Target, a GFA family protein: MGVAAATGGCLCGKIRYRSRLPYRYAVHCHCSMCRRSSGAAFMTWVCFPRESFSFTNEQPAVRRTSAEVHRAHCPDCGAQIYMDYQDSSTIDVSIGTLDAADAIQALDNIWVSARLPLLKGFDSDLPQHDGFSPRT

Starting design, a 91-residue minibinder: GSSLSPAVEAQLDALMAKFFPKLQKALNALDYDEFRKVANKLFAQFAAVLKKNKASAKDKKELEDYKKEMLKMAEDYIKEMKSNLAKAAKQ

Modelled complex:
């Protein structure tokens, strides 16, 4: 049953992926690694079980960005596709690469100790965590 | 991979879109009983669509497997998150 899936990909179309629904959670991460690796003020990640996730066209380029974190991008257009932790059963896709993101609701804000001041008040009804959330 | 016609696939997609907000809400609330209740309703309607369209035994098997995988994922995730929340409350 390949229907009823989330789909996404990079700007240029070479990287495409799919995963079964539902996703586990979505989170706004304000850490400096997410900011520097993306060039954005923060990153929203949508977490899928790895076993339900697959690339349906070309594979992205993968880089280790810290001791336990890998990040993947399209080598042709630069789009950041996912991050994951070494040996994790999950994969976090960047929300901007999802084809249909309107129904995604973030669970919380993490690493708000590094949040840029210009984001004051952003999604402030959600829980705020100085580091990782116990739910991520 | 699907052996279902595009029209049948569209029906299944519409059902998922209808139930997805309730599934995700239950998961976010860590409420497995509610998640299972909603999933049972969704998959009963999936099964009805497959029966009406004379789906193959392979398609029916894949549906059963998908339901088992979805319920296992939700149960494991909820147990893990409840354990994490309990540990955090002691710190």

The site ran from the target's N-terminal loop (Met1, Val3, Ala4), across the loop from Arg20 to Tyr23 and the strand residues Arg24, Tyr25 and Pro49, to Pro134 and Arg135 near its C-terminus. The binder met this surface mainly with helices 1 and 3.

Every structure and outcome here came from a prediction, and none from a laboratory measurement. Each variant was compared with the parent, the best design up to that point. Residues belong to the binder unless identified as the target's.

## Variant 1: F35L

With F35L in helix 2, predicted affinity rose. Phe35 had rested against target Pro22, whereas the smaller leucine made no lasting contact with the target. Leu23 now reached that proline, and Met73 shifted from it toward target Glu51, while Glu80 lost its salt bridge to target Arg24. Removing the ring may have let the helices settle differently, though these contacts offered no clear explanation. F35L was carried forward.

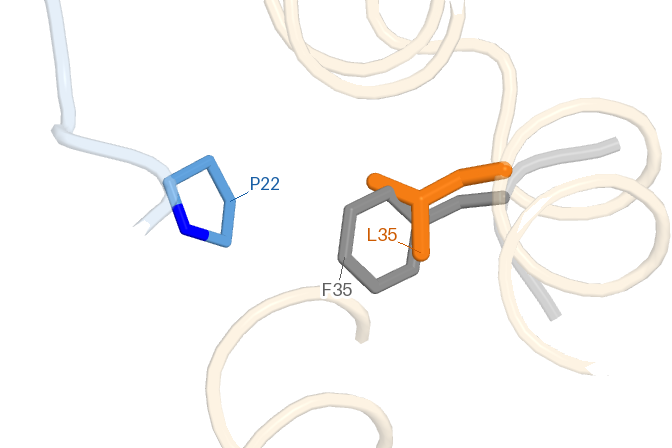
F35L beside target Pro22, with the old side chain in gray, the new one in orange and target residues in blue. Throughout, dashed lines are the polar contacts of just the one model drawn; the discussion ignores those that don't recur across predictions.

## Variant 2: L23V and M73W

Combining L23V in helix 1 with M73W in helix 3 left predicted binding about the same. Valine kept the leucine's contact with target Pro22. Met73 had lain against target Pro49 and Glu51, and the broad tryptophan ring covered target Pro22, Arg24 and Pro49 instead. Wider coverage brought no net benefit in this pairing, and the parent was kept.

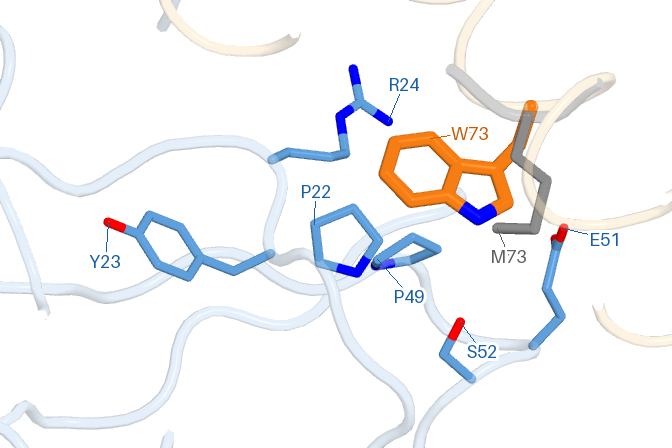
M73W among target Pro22, Arg24, Pro49 and Glu51.

## Variant 3: E9R and F20L

E9R and F20L, both in helix 1, improved the modelled interface. Position 9 touched target Val3 with either charge. Phe20 had spread over target Leu21, Pro22, Tyr23 and Ala103, while leucine touched only Leu21 and Pro22 of that group. A compact aliphatic side chain may fit this nonpolar patch more comfortably, although the pair did not separate the two effects. Both changes entered the parent.

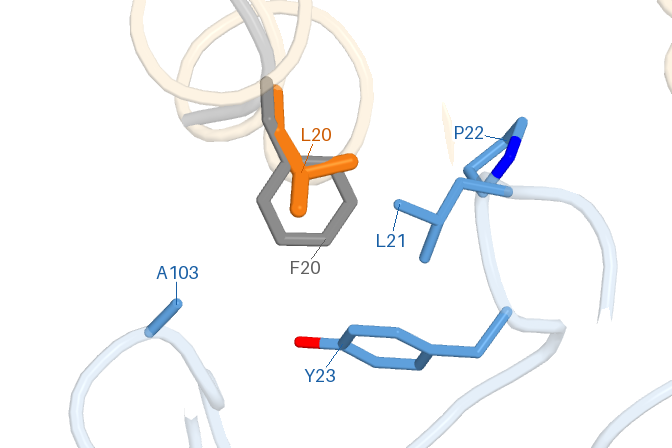
F20L with target Leu21, Pro22, Tyr23 and Ala103.

## Variant 4: Q24L and L30I

Predicted affinity fell sharply with Q24L in helix 1 and L30I in the following loop. Gln24 had both leaned on target Tyr23 and hydrogen-bonded to its backbone. Leucine, lacking an amide, kept only the packing. Ile30 merely grazed target Arg135, which Leu30 had contacted well. Either loss could have contributed, and neither change was retained.

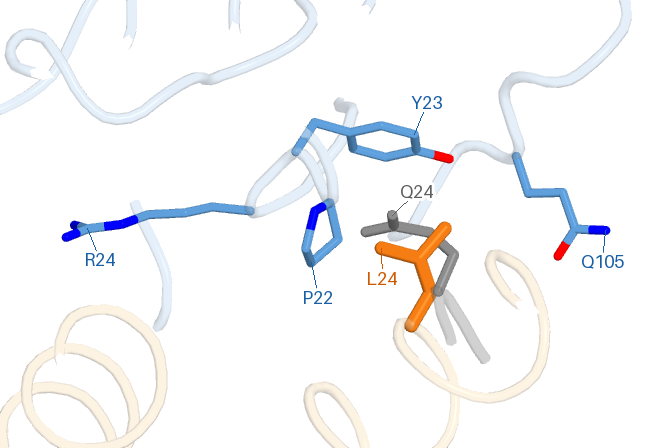
Q24L near target Pro22, Tyr23, Arg24 and Gln105.

## Variant 5: N28H

N28H, at the end of helix 1, made little difference to predicted affinity. Histidine gave up the asparagine's contact with target Leu107 but preserved the hydrogen bond to target Arg135. That bond came from the binder's backbone, which probably explains why the side chain could be exchanged. Asn28 stayed.

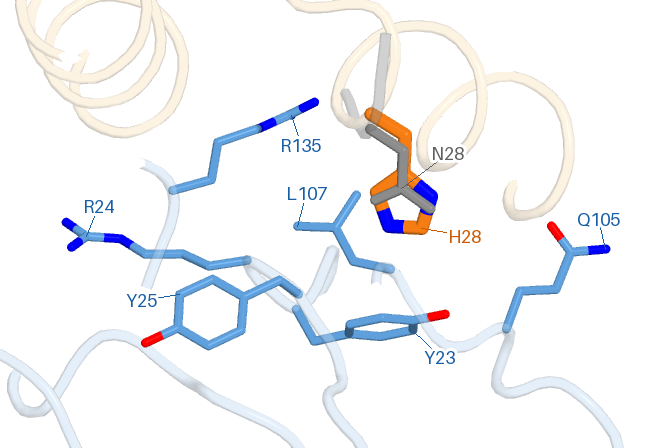
N28H with target Gln105, Leu107 and Arg135.

## Variant 6: P21S and F46I

The calculation disfavored P21S in helix 1 together with F46I in helix 2. Serine kept the backbone hydrogen bond that Pro21 had made to target Gln105 and added another through its hydroxyl. Isoleucine, however, lost Phe46's contact with target Ala4, and Arg9 and Asp13 also let go of the target's N-terminal loop. Loosening there may have outweighed the new bond. The pair was dropped.

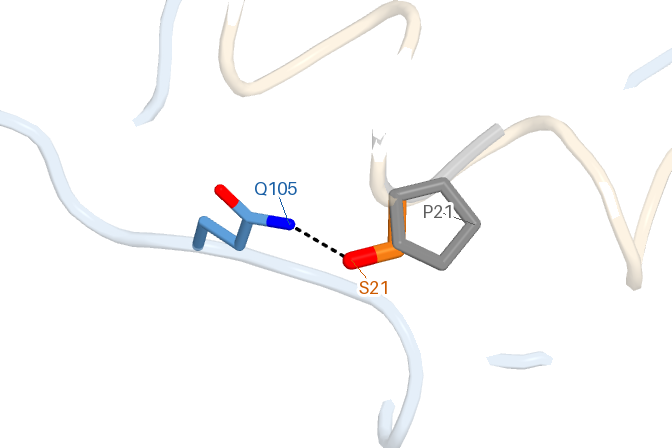
P21S beside target Gln105.

## Variant 7: D13Y

Predicted binding was weaker with D13Y in helix 1. The aspartate had accepted a hydrogen bond from the backbone of target Ala4, whereas tyrosine only brushed target Ala5 and Ala100. Tyr66 lost its own bond to target Ala4 as well. A short carboxylate seemed better suited to holding this exposed backbone, and Asp13 remained.

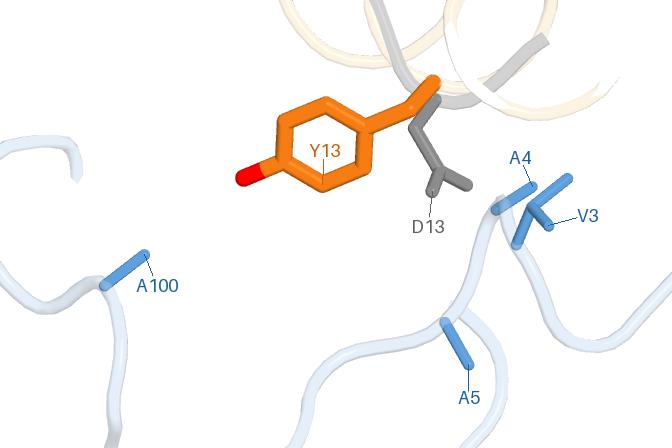
D13Y near target Val3, Ala4, Ala5 and Ala100.

## Variant 8: L30K

The modelled interface deteriorated with L30K, in the loop after helix 1. Leucine had nestled against target Arg135, but lysine found no stable partner, and the backbone bond from Asn28 to that arginine disappeared. Arginine offers a nonpolar stem for packing, but its charge would be expected to repel lysine. Leu30 was retained.

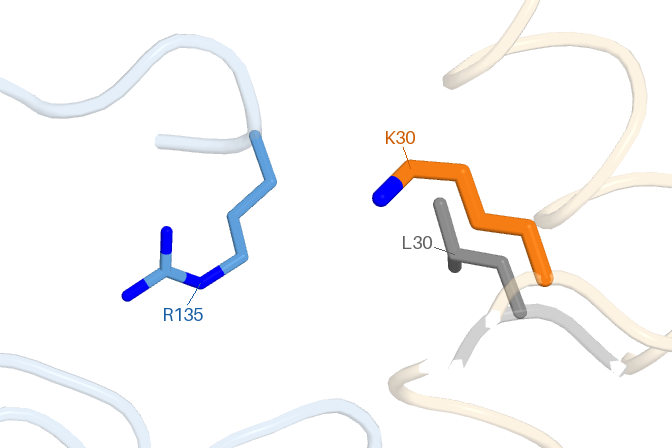
L30K beside target Arg135.

## Variant 9: Q24F and M73Y

Q24F in helix 1 and M73Y in helix 3 made predicted binding much weaker. Phenylalanine still touched target Tyr23 but could not reproduce Gln24's bond to its backbone. Tyr73 reached target Leu21, Pro22, Arg24 and Pro49 and bonded to that Pro22's backbone, while Leu20 lost contact with the same proline. The missing glutamine bond echoed Q24L, making it a plausible cause, but tyrosine could also have displaced useful packing. The parent stood.

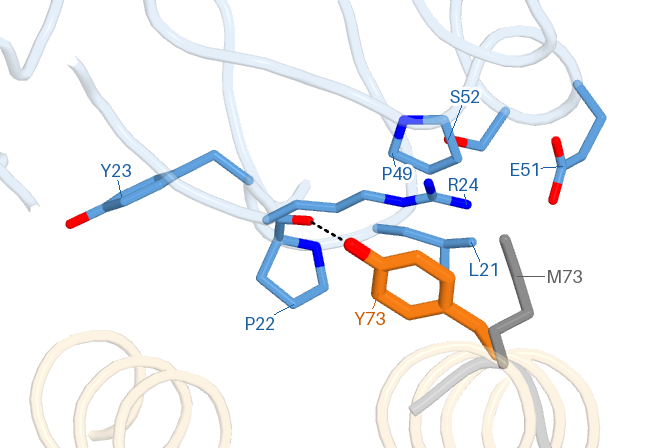
M73Y among target Leu21, Pro22, Arg24, Pro49 and Glu51.

## Variant 10: L63M

The calculation was essentially indifferent to L63M in helix 3. Leucine had contacted target Met1, and methionine only skimmed target Val3. A chain terminus is often mobile, so this peripheral contact may have been worth little. The change was not adopted.

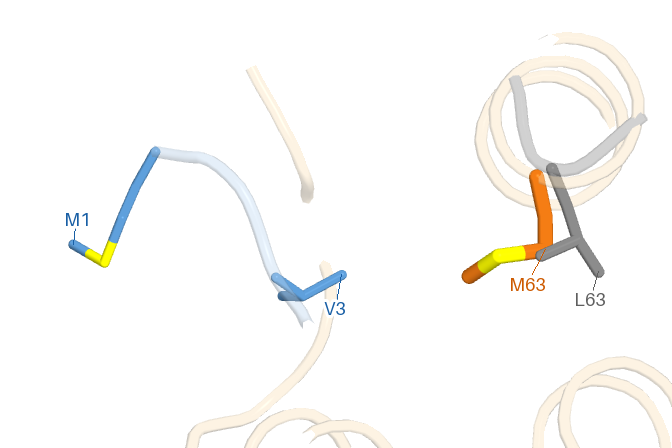
L63M with target Met1 and Val3.

## Variant 11: L20E and F46R

L20E in helix 1 and F46R in helix 2 were strongly disfavored by the calculation. Glutamate kept Leu20's contact with target Leu21 but lost target Pro22. Arg46 traded the phenylalanine's packing against target Ala4 for a backbone bond to target Gly2, and Arg9, Leu12 and Asp13 lost their hold on that loop. Both changes put charge where nonpolar groups had met, so either may have been costly. Both were discarded.

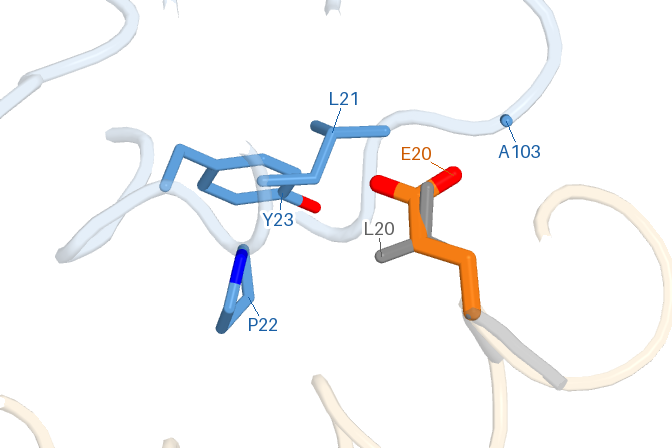
L20E with target Leu21, Pro22, Tyr23 and Ala103.

## Variant 12: L20Y and E62D

With L20Y in helix 1 and E62D in helix 3, the modelled interface deteriorated badly. Tyrosine added target Tyr23 and Ala103 to the leucine's contacts, much as Phe20 had, while Pro21 lost its backbone bond to target Gln105. The shorter Asp62 gave up Glu62's already faint contact with target Met1. The bulky ring was the likelier culprit, though this pair could not establish that. The parent was unchanged.

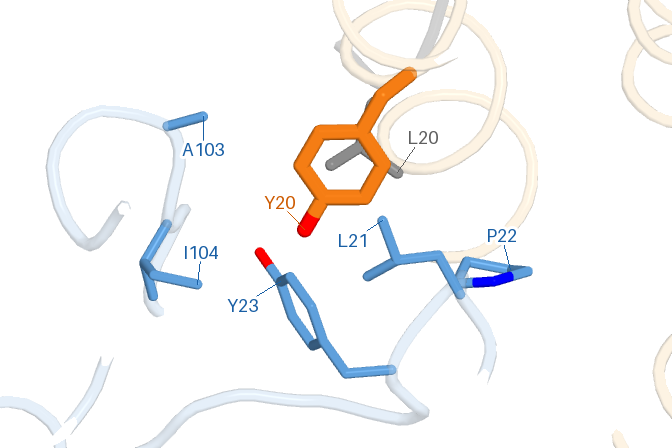
L20Y with target Leu21, Pro22, Tyr23, Ala103 and Ile104.

## Variant 13: M70Q

M70Q in helix 3 caused a large fall in predicted affinity. Methionine had lain against target Pro22, while glutamine made only glancing contact with target Arg20 and Leu21. Tyr66, a helical turn away, lost its bonds to the backbone of target Ala4 and Leu21. Since the two side chains are similar in length, polarity was probably the problem: an amide is a poor partner for a proline ring. Met70 stayed.

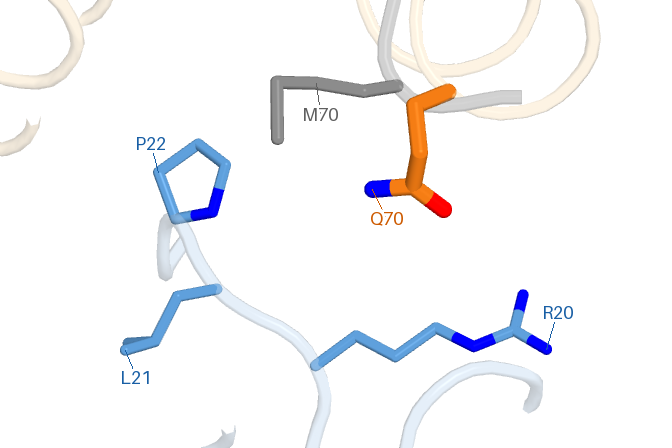
M70Q near target Arg20, Leu21 and Pro22.

## Variant 14: K82E and L85A

Predicted affinity held roughly level with K82E and L85A, both late in helix 3. Position 82 had no persistent target contact with either charge. Alanine was too short to reach target Pro134 and Arg135 as Leu85 had, which suggested that this edge contact was dispensable. Neither change was carried forward.

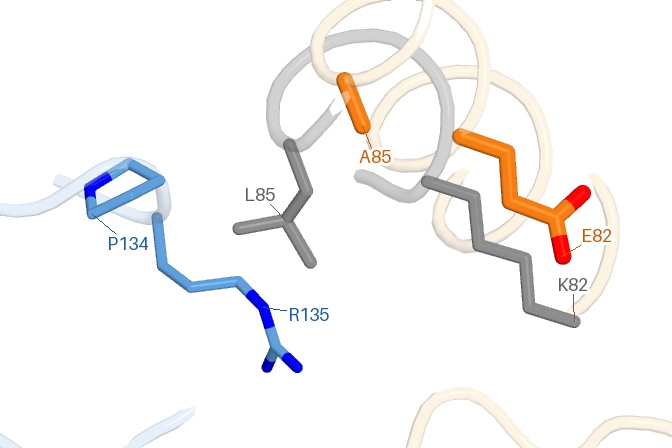
L85A and K82E, with target Pro134 and Arg135.

## Variant 15: D13I

D13I in helix 1 lowered predicted affinity. Isoleucine gained a nonpolar contact with target Val3 but could not make the aspartate's hydrogen bond to the backbone of target Ala4. Tyrosine had lost the same bond with the same outcome, supporting the inference that it mattered more than added packing. Asp13 was kept.

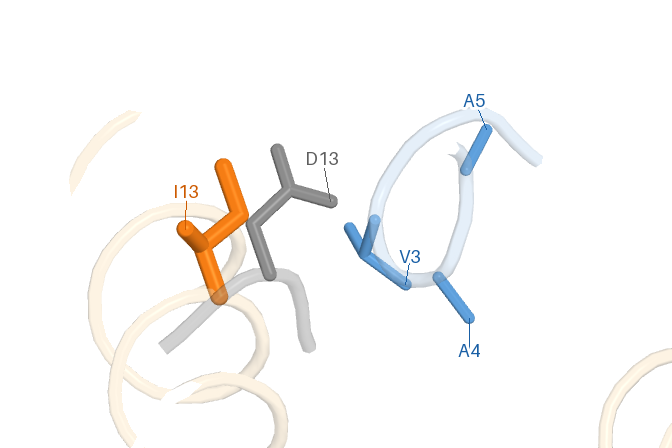
D13I near target Val3, Ala4 and Ala5.

## Variant 16: L20Y

On its own, L20Y in helix 1 gave far weaker predicted binding. Tyrosine retained the leucine's contacts with target Leu21 and Pro22 and added target Tyr23, so lost contacts could not account for the result. Its bulk or its hydroxyl may have fitted poorly against this loop. The change was therefore enough to produce a drop like that of variant 12 without E62D, and Leu20 remained.

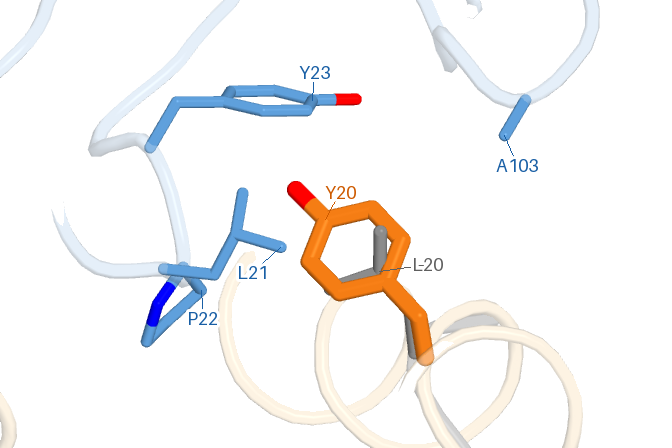
L20Y with target Leu21, Pro22, Tyr23 and Ala103.

## Variant 17: L20A and Y66I

Pairing L20A in helix 1 with Y66I in helix 3 lowered predicted affinity greatly. Alanine no longer reached target Leu21 or Pro22. Tyr66 had touched target Met1 and Arg20 and bonded to the backbone of target Ala4 and Leu21, but isoleucine kept only the contact with target Arg20. New contacts near the target's N-terminus apparently did not compensate. The cost could not be divided between the changes, and neither was kept.

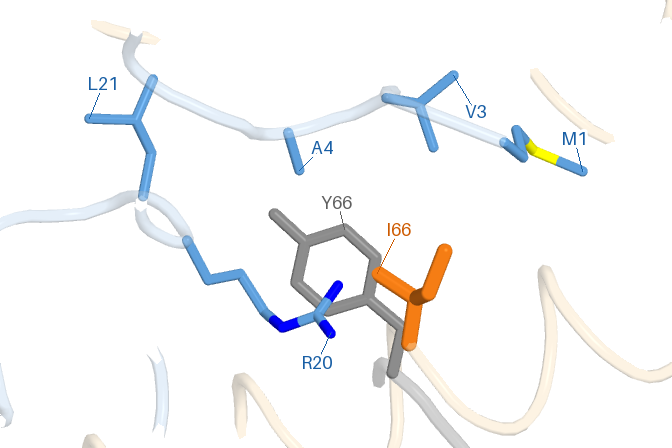
Y66I with target Met1, Val3, Ala4, Arg20 and Leu21.

## Variant 18: R9E and L85Y

R9E in helix 1 and L85Y in helix 3 had no appreciable effect on predicted binding. The restored glutamate touched target Val3 just as arginine had. Tyr85 preserved the leucine's contacts with target Pro134 and Arg135 and added a hydrogen bond to the latter. Unless the effects cancelled, both positions were tolerant, which pointed to F20L as the likelier source of the gain in variant 3. The parent was retained.

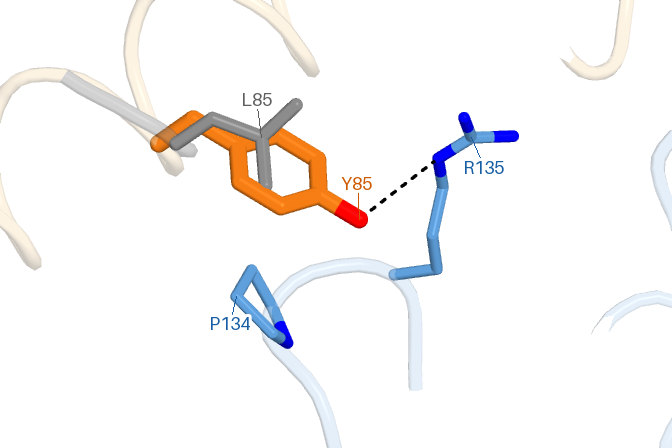
L85Y beside target Pro134 and Arg135.

## Variant 19: E62Q and M73F

E62Q and M73F, both in helix 3, made predicted binding stronger. Neutral Gln62 settled against target Met1, which glutamate had hardly reached. Phe73 exchanged the methionine's contact with target Glu51 for target Pro22 and Arg24, keeping target Pro49. Tyr77 gained a bond to the backbone of target Arg24, and Glu80 recovered its salt bridge with that residue. Phenylalanine may cover the prolines without tryptophan's bulk or tyrosine's hydroxyl, but each ring had come with a different second change. Both changes were kept.

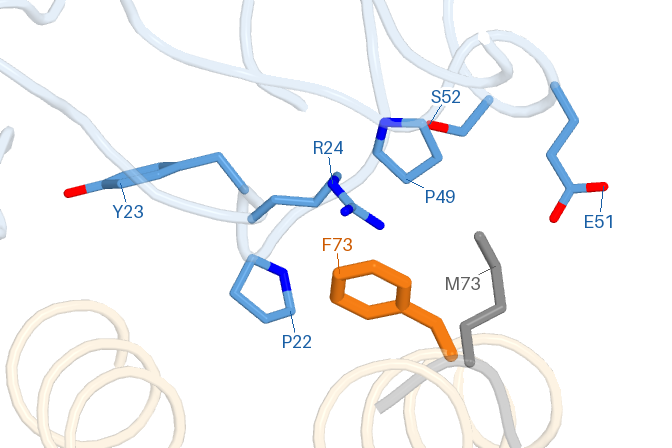
M73F among target Pro22, Arg24, Pro49 and Glu51.

## The resulting design

Variant 19 was the best design overall. It carried E9R, F20L, F35L, E62Q and M73F, and its confidently modelled interface was greatly improved over the start.

Final sequence: GSSLSPAVRAQLDALMAKFLPKLQKALNALDYDELRKVANKLFAQFAAVLKKNKASAKDKKQLEDYKKEMLKFAEDYIKEMKSNLAKAAKQ

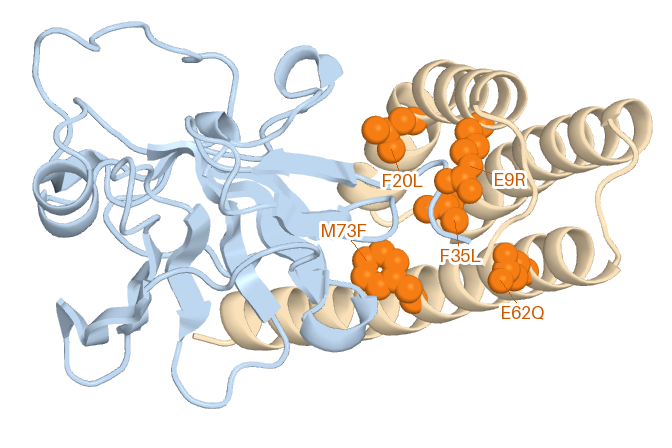
The final complex, with the target in pale blue, the binder in pale orange and side chains that differ from the start as orange spheres.

## What the target wanted

The predictions favored a closely fitted nonpolar center around target Leu21 and Pro22, with leucine at binder position 20 and methionine at 70. They also favored leucine at 35 and, as part of a pair, phenylalanine at 73 with glutamine at 62. Leu30 suited the stem of target Arg135.

Around this center, the calculation preferred side chains that bonded to the target's backbone: Asp13 to target Ala4, Gln24 to target Tyr23, and Tyr66 to target Ala4 and Leu21. The evidence was most direct for Asp13, since Gln24 and Tyr66 were changed only in pairs. Positions 9, 28, 63, 82 and 85 tolerated the replacements tried.

The clearest things to avoid, by these predictions, were tyrosine at 20, a polar amide at 70, a positive charge at 30 and loss of the hydrogen bond at 13. Paired changes also cautioned against glutamate or alanine at 20 and against replacing Phe46. Added contacts were no guarantee of higher predicted affinity, and a side chain's size and polarity appeared to matter more than its reach.